Fitting a nanobody to a Schleiferilactobacillus cysteine desulfurase

How does a binder cover exposed hydrophobic side chains while satisfying the charges and amides right beside them? That was the problem posed by a largely helical site on a cysteine desulfurase from Schleiferilactobacillus, possibly a single domain of it. Every structure and binding effect here was predicted by computation, not measured.

The target sequence was: MAIKPVAKVTGDSVSYKLSAGIKRYALMDVGFQETRAGNFQYDRSLSTEGPYSPSFRLKITIAKDFSGLQMTTTDVSGLRAVNIFQKKETQGAVEQYHFLIDNLIERDILEPVK

The starting nanobody was: QLQLVESGGGLVQPGGSLRLSCEASGFTLSSYLNYWYRQAPGKQRELVAFILRSGKTGYADSVKGRFTISRDNAKNTVYLQMNSLRPEDTAIYYCVTPDVTRSSLYAYWGKGTPVTVSS

Predicted starting complex, target first:
Amino acid sequence: MAIKPVAKVTGDSVSYKLSAGIKRYALMDVGFQETRAGNFQYDRSLSTEGPYSPSFRLKITIAKDFSGLQMTTTDVSGLRAVNIFQKKETQGAVEQYHFLIDNLIERDILEPVK
Amino acid sequence: QLQLVESGGGLVQPGGSLRLSCEASGFTLSSYLNYWYRQAPGKQRELVAFILRSGKTGYADSVKGRFTISRDNAKNTVYLQMNSLRPEDTAIYYCVTPDVTRSSLYAYWGKGTPVTVSS
Repeated sequence: MAIKPVAKVTGDSVSYKLSAGIKRYALMDVGFQETRAGNFQYDRSLSTEGPYSPSFRLKITIAKDFSGLQMTTTDVSGLRAVNIFQKKETQGAVEQYHFLIDNLIERDILEPVK
Repeated sequence: QLQLVESGGGLVQPGGSLRLSCEASGFTLSSYLNYWYRQAPGKQRELVAFILRSGKTGYADSVKGRFTISRDNAKNTVYLQMNSLRPEDTAIYYCVTPDVTRSSLYAYWGKGTPVTVSS
């Protein structure tokens, strides 16, 4: 997955870009971790039943210079991209996805692109 | 002993109004994102409205202009004012407060309050 100025997970109707107000401390506060290369990685469970249930994952990488991002939703392994919007049984994962995205928007990390 | 308790649902005629309440105990609502979701029989749950920690609000297109979300921090309560109700608004309405600050997402869901709009 390439880092781009605008990113969208498979099946979502909304794309996202980095907020103009993005700050490193906000990334750390919401749970991004810095890689050896200096990029920022976010990897969160989309569990609807608590922290111990296997679930899909939301993964976001932000370039160290804030030039762009990549986003994916994956299976429980974190390695295989999946479309969480296709099936009724993944509705809970879609809800958790939106909760996480809304928090990132409120923290001035992401902005929706129409 | 964290709880969300919805109230204010009931039977109402089309064009009528209801005000739903969601009172939190064991935590401070204004420290979290607050949502109203609804689920009609045989359908998936859908977002109705949200209010952010900042107080910024948003609505599903199907309810814009008719529903208003608000929060009273002194009462630790979120409200959903529903005006110009339609039969398609019939659903169980849920108050939801995700805890997005933890490494694994966890959300508190109320039991729901039923709303029936009958012609």

Residues were numbered sequentially along each chain, not by an antibody scheme. Each trial mutated the reference, meaning the best design so far, which at first was the starting nanobody.

The first trial was R53H, in CDR2. The binder's Arg53 hydrogen-bonded to target Asn103 and formed a salt bridge with Glu106. It seemed from the prediction that R53H left affinity lower. No reliable pose emerged, but histidine, shorter and mostly uncharged, was presumably a poor partner for the glutamate.

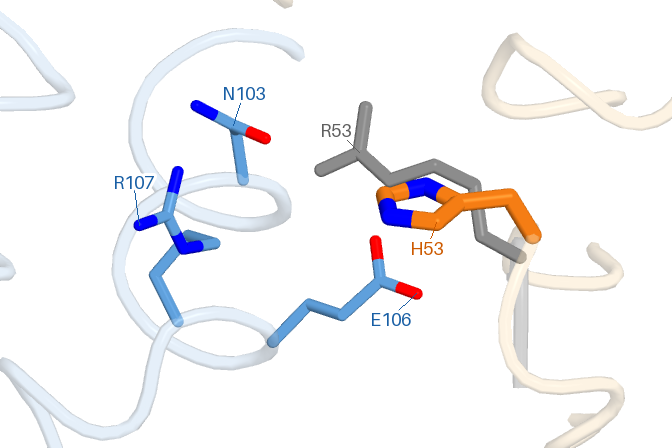
R53H is shown near target Asn103, Glu106 and Arg107, with the old side chain gray, the new one orange and target residues blue. Dashes in these pictures mark polar contacts in a single prediction; the text follows the consensus of the predictions, so the two can differ.

Next came Y35K/V100W/L105V. In CDR1, Tyr35 touched target Phe99 and hydrogen-bonded to Asp102. In CDR3, Val100 met target Phe99, Leu100 and Asn103, while Leu105 met target Gln96 and Leu100. The variant was predicted to bind less avidly than the reference. Its placement was uncertain; disturbed hydrophobic packing was plausible, though no single mutation could be blamed.

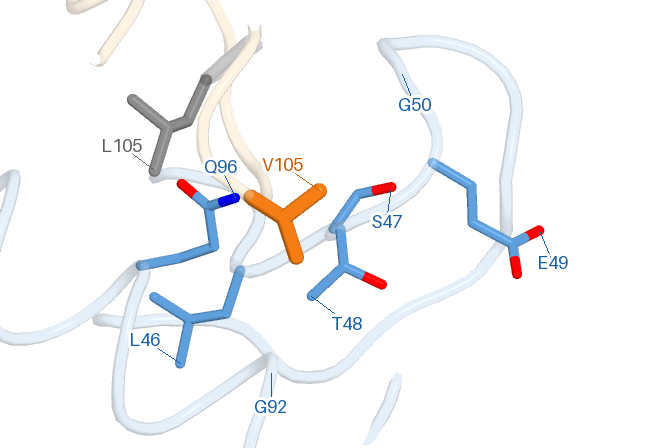
L105V is overlaid on the earlier pose, near target Glu49, Gly50 and Gln96.

L52K/R53D/L105H replaced two CDR2 residues lying against target Glu106, along with that same CDR3 leucine. With these introduced, the computed verdict for binding was severe impairment. The new contacts were unresolved, but an aspartate facing the glutamate may have contributed by turning attraction into repulsion.

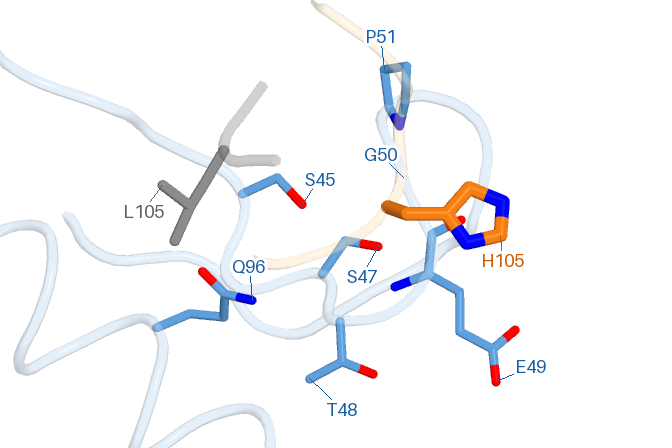
L105H is overlaid on the earlier pose, near target Gly50, Pro51 and Gln96.

V96L lengthened a valine at the base of CDR3 that rested on target Phe99. Probably, by the prediction, it left the nanobody binding less tightly. There was no dependable structure, though leucine may have been too bulky for the space beside the ring.

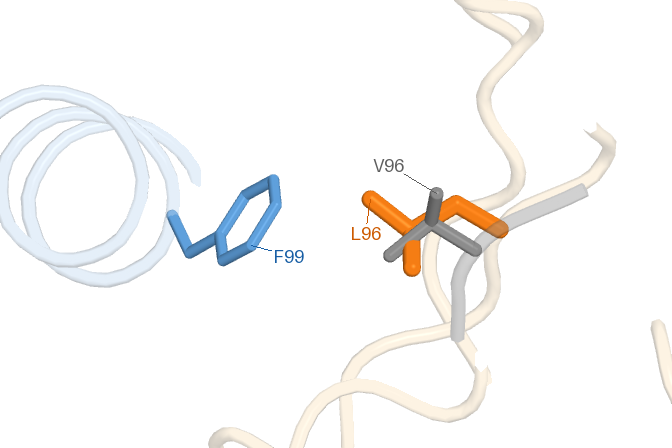
V96L is shown beside target Phe99.

A107G removed a CDR3 methyl group that only grazed target Gln96 and Phe99. It appeared to leave predicted affinity far lower. The variant could not be placed reliably, and such faint contacts hardly explained the loss. Perhaps glycine made the loop too flexible.

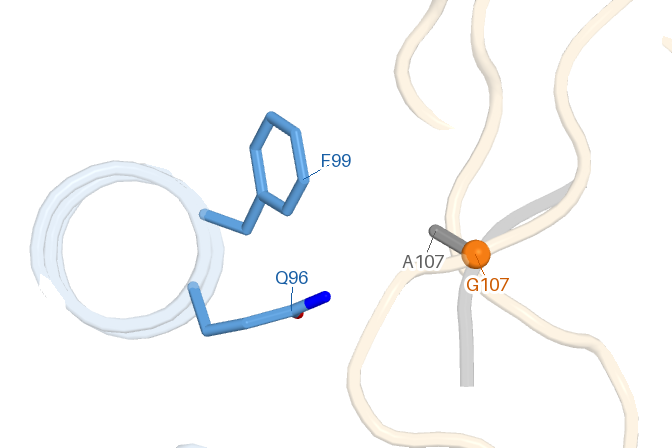
A107G is overlaid on the earlier pose, near target Gln96 and Phe99.

P98V replaced a CDR3 proline lying against target Phe99. This variant was expected to bind more avidly than the reference, and it was carried forward. Valine kept the contact with the ring, although the binder's Val100 lost its own. A compact, branched side chain may have fitted better, or removing proline may have relaxed the backbone.

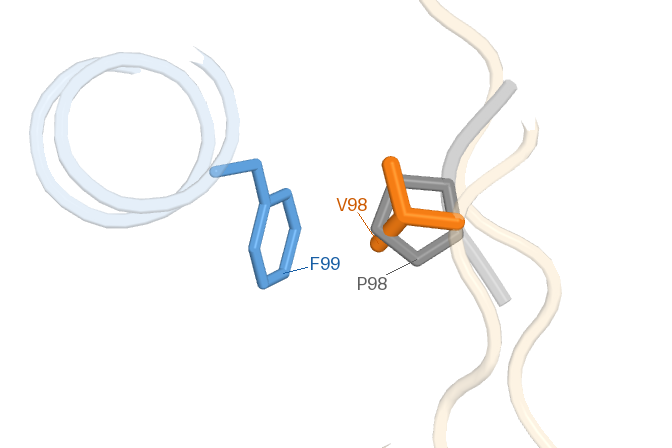
P98V is shown beside target Phe99.

Then came L33R/V100D/S104R. In CDR1, Leu33 leaned on target Asp102 and Asn103; in CDR3, Val100 touched target Asn103 and Ser104 brushed target Arg44. The modelled verdict on this combination was much weaker binding. No trustworthy pose was found, but replacing two hydrophobic residues with charges could have made it costly to exclude water.

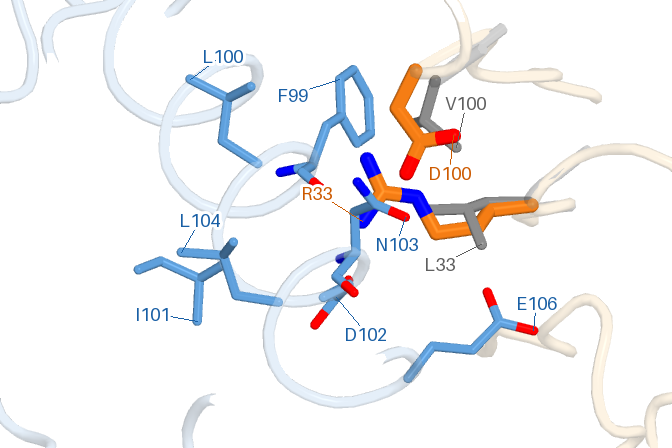
L33R and V100D are overlaid on the earlier pose, near target Phe99, Asp102, Asn103 and Glu106.

V100I added one carbon to the binder's valine against target Asn103. In all likelihood, as computed, binding stayed about as tight, and the reference was kept. Isoleucine met the same asparagine, and binder Leu33 gained contact with target Glu106, apparently to little effect.

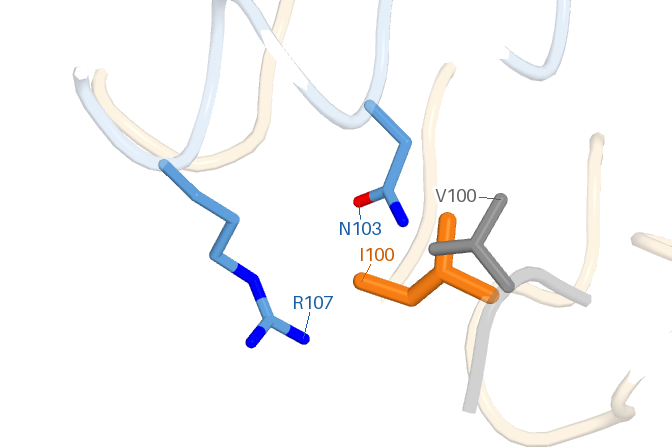
V100I is shown with target Asn103 and Arg107.

S103T altered a CDR3 serine whose backbone hydrogen-bonded to target Arg44. It seemed to leave predicted affinity about where it was, and was not adopted. Threonine only skimmed the arginine, suggesting that this particular bond mattered little.

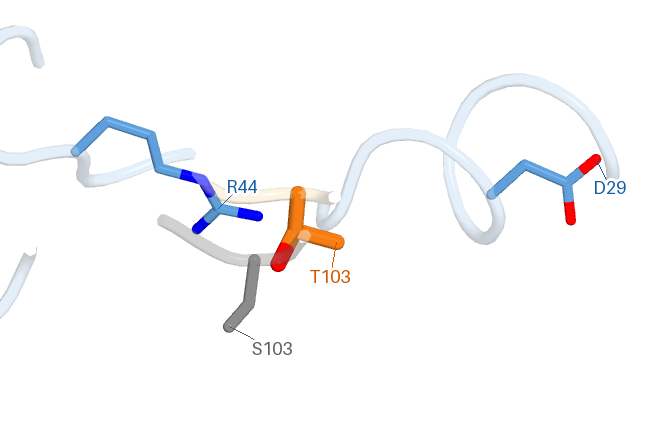
S103T is shown with target Asp29 and Arg44.

V100I/S103T/Y106R combined those two mutations, facing target Asn103 and Arg44, with the replacement of a CDR3 tyrosine that by then had no lasting target contact. The variant was predicted to bind more avidly, and it became the reference. Binder Ile100 lay on target Asn103 and added a backbone hydrogen bond to Arg107, while binder Thr103 kept the backbone bond to target Arg44. The new arginine found no consistent partner. Since the other two mutations had been neutral alone, the gain could have come from Y106R or from the combination.

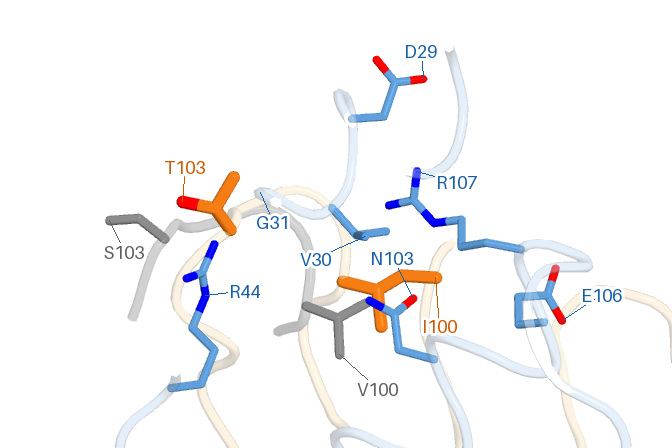
S103T and V100I are shown with target Asp29, Arg44, Asn103 and Arg107.

L33R/I100P/L105P changed three hydrophobic binder residues. Leu33 touched target Asp102, Asn103 and Glu106; Ile100 met target Asn103 and Arg107; and Leu105 covered target Phe99, Leu100 and Asn103. Once all three were introduced, the computed verdict was impaired binding. Binder Arg33 made a salt bridge to target Glu106 and a hydrogen bond to the Phe99 backbone, and the backbone of binder Pro105 bonded to target Gln96. But the binder's Pro100 scarcely reached the target, and its Tyr37 came off target Glu95. The new polar bonds apparently did not repay the lost packing or the constraints of two prolines.

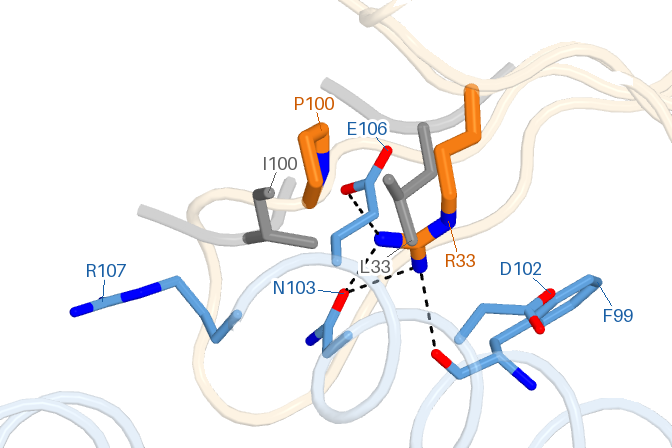
L33R and I100P are shown with target Phe99, Asp102, Asn103, Glu106 and Arg107.

L33M changed only that CDR1 leucine, against target Asp102, Asn103 and Glu106. Probably, on the modelling, it left the nanobody binding far more tightly, and this became the reference. Methionine kept the first two contacts and gave up the third. Elsewhere, binder Arg53 regained its hydrogen bond to target Asn103, binder Ile100 reached target Leu100, and the backbone of binder Thr101 bonded to target Arg44. A flexible, unbranched side chain may have let the neighbouring loops settle closer.

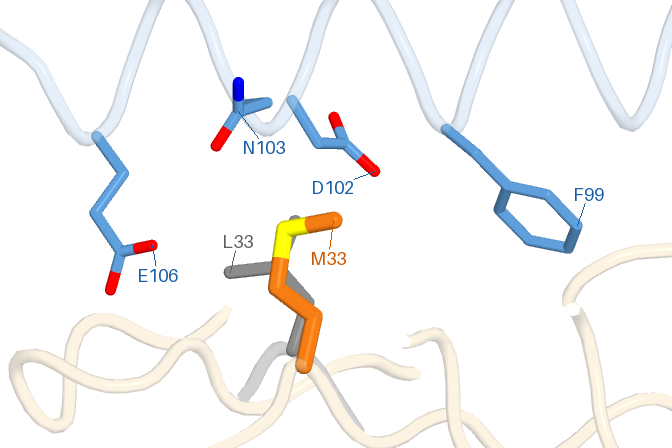
L33M is shown with target Phe99, Asp102, Asn103 and Glu106.

V98R put a long, charged side chain where the binder's valine met target Phe99. It appeared that V98R left computed affinity lower. Arginine still touched the ring and hydrogen-bonded to target Gln96 and the backbone of Glu95, but the pose shifted. Binder Tyr37 traded target Glu95 for His98, while binder Met33 and Tyr35 lost their packing against target Asn103 and Phe99, respectively. Making room for arginine likely cost more than its bonds returned.

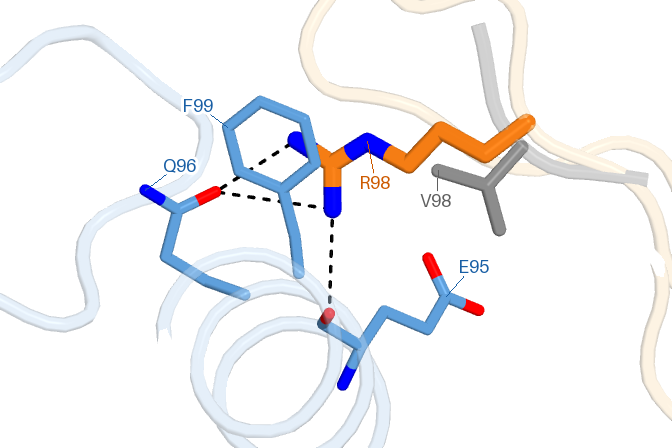
V98R is shown with target Glu95, Gln96 and Phe99, with the old binder overlaid on the new pose.

A107G was then tried in the current reference, where the binder's alanine just brushed target Phe99. The variant was expected to bind far less avidly. Glycine brushed the ring too, and new polar contacts appeared, including a salt bridge from binder Lys56 to target Asp108. Yet the binder's Tyr37, Arg53 and Ile100 lost contacts with target Phe99, Asn103 and Leu100, respectively. This suggested that alanine acted indirectly, by holding CDR3 in shape.

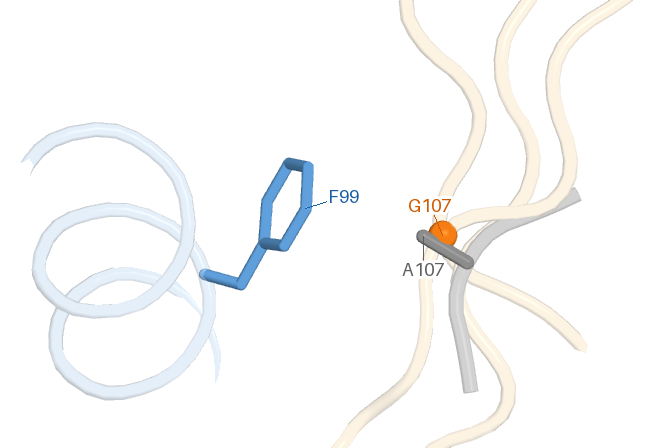
A107G is shown near target Phe99.

Y35E replaced the CDR1 tyrosine that lay against target Phe99 and hydrogen-bonded to Asp102. With glutamate there, the predicted verdict for binding was severe impairment. No pose could be trusted, but the mutation presumably sacrificed aromatic packing and set one negative charge beside another.

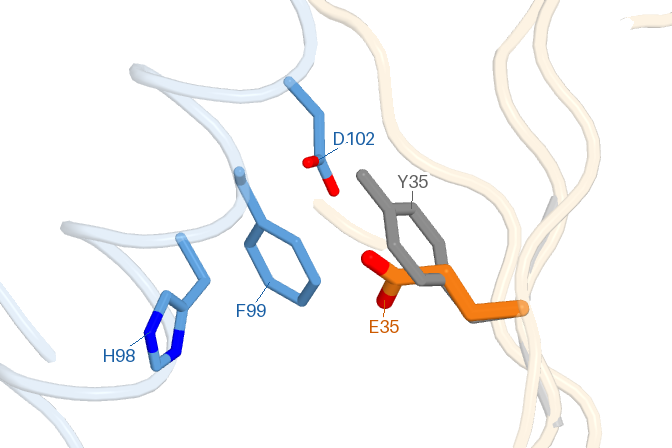
Y35E is overlaid on the earlier pose, near target His98, Phe99 and Asp102.

V98M exchanged the binder's valine on target Phe99 for a longer hydrophobic residue. Most likely, as modelled, it left binding far weaker. Methionine still lay on the ring, so the contacts did not explain the result. Taken with V98R, it suggested that this position suited a short side chain.

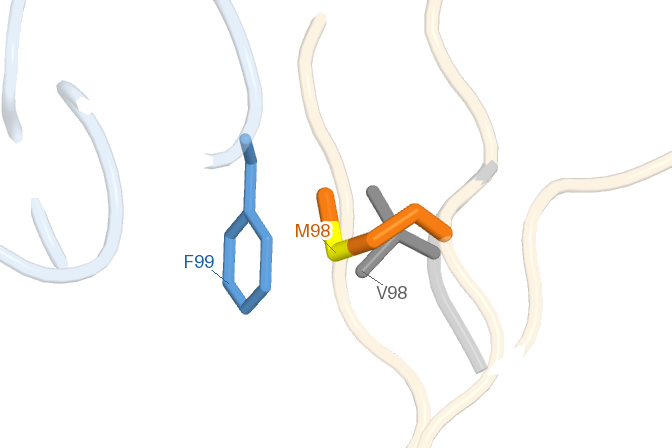
V98M is shown beside target Phe99.

The best design overall therefore carried L33M/P98V/V100I/S103T/Y106R and was predicted to bind far better than the start.

Its sequence was: QLQLVESGGGLVQPGGSLRLSCEASGFTLSSYMNYWYRQAPGKQRELVAFILRSGKTGYADSVKGRFTISRDNAKNTVYLQMNSLRPEDTAIYYCVTVDITRTSLRAYWGKGTPVTVSS

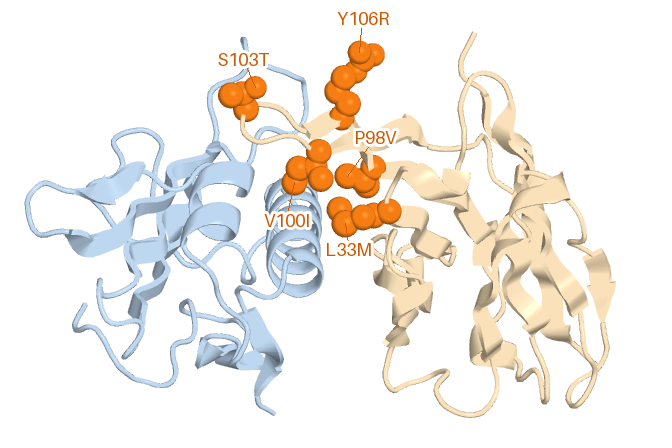
The whole final complex is shown with the target pale blue, the binder pale orange and the mutated side chains as orange spheres.

So what did this target want? The predictions favored a close hydrophobic fit around target Phe99, supplied by the binder's aromatic Tyr35 and Tyr37, its Leu105 and a compact valine at 98. Beside target Asn103, they favored methionine at binder position 33 and valine or isoleucine at 100. Salt bridges flanked this core, from binder Arg45 to target Glu95 and from binder Arg53 to target Glu106, while the CDR3 backbone bonded to target Arg44.

On the binder, the predictions argued against longer side chains at 96 or 98, glycine at 107, an acid at 35 and giving up the arginine at 53. Charges at 33 or 100 and prolines at 100 and 105 also fared poorly, though they were tested only in combinations. Extra polar bonds were not favored when they came at the expense of the central packing.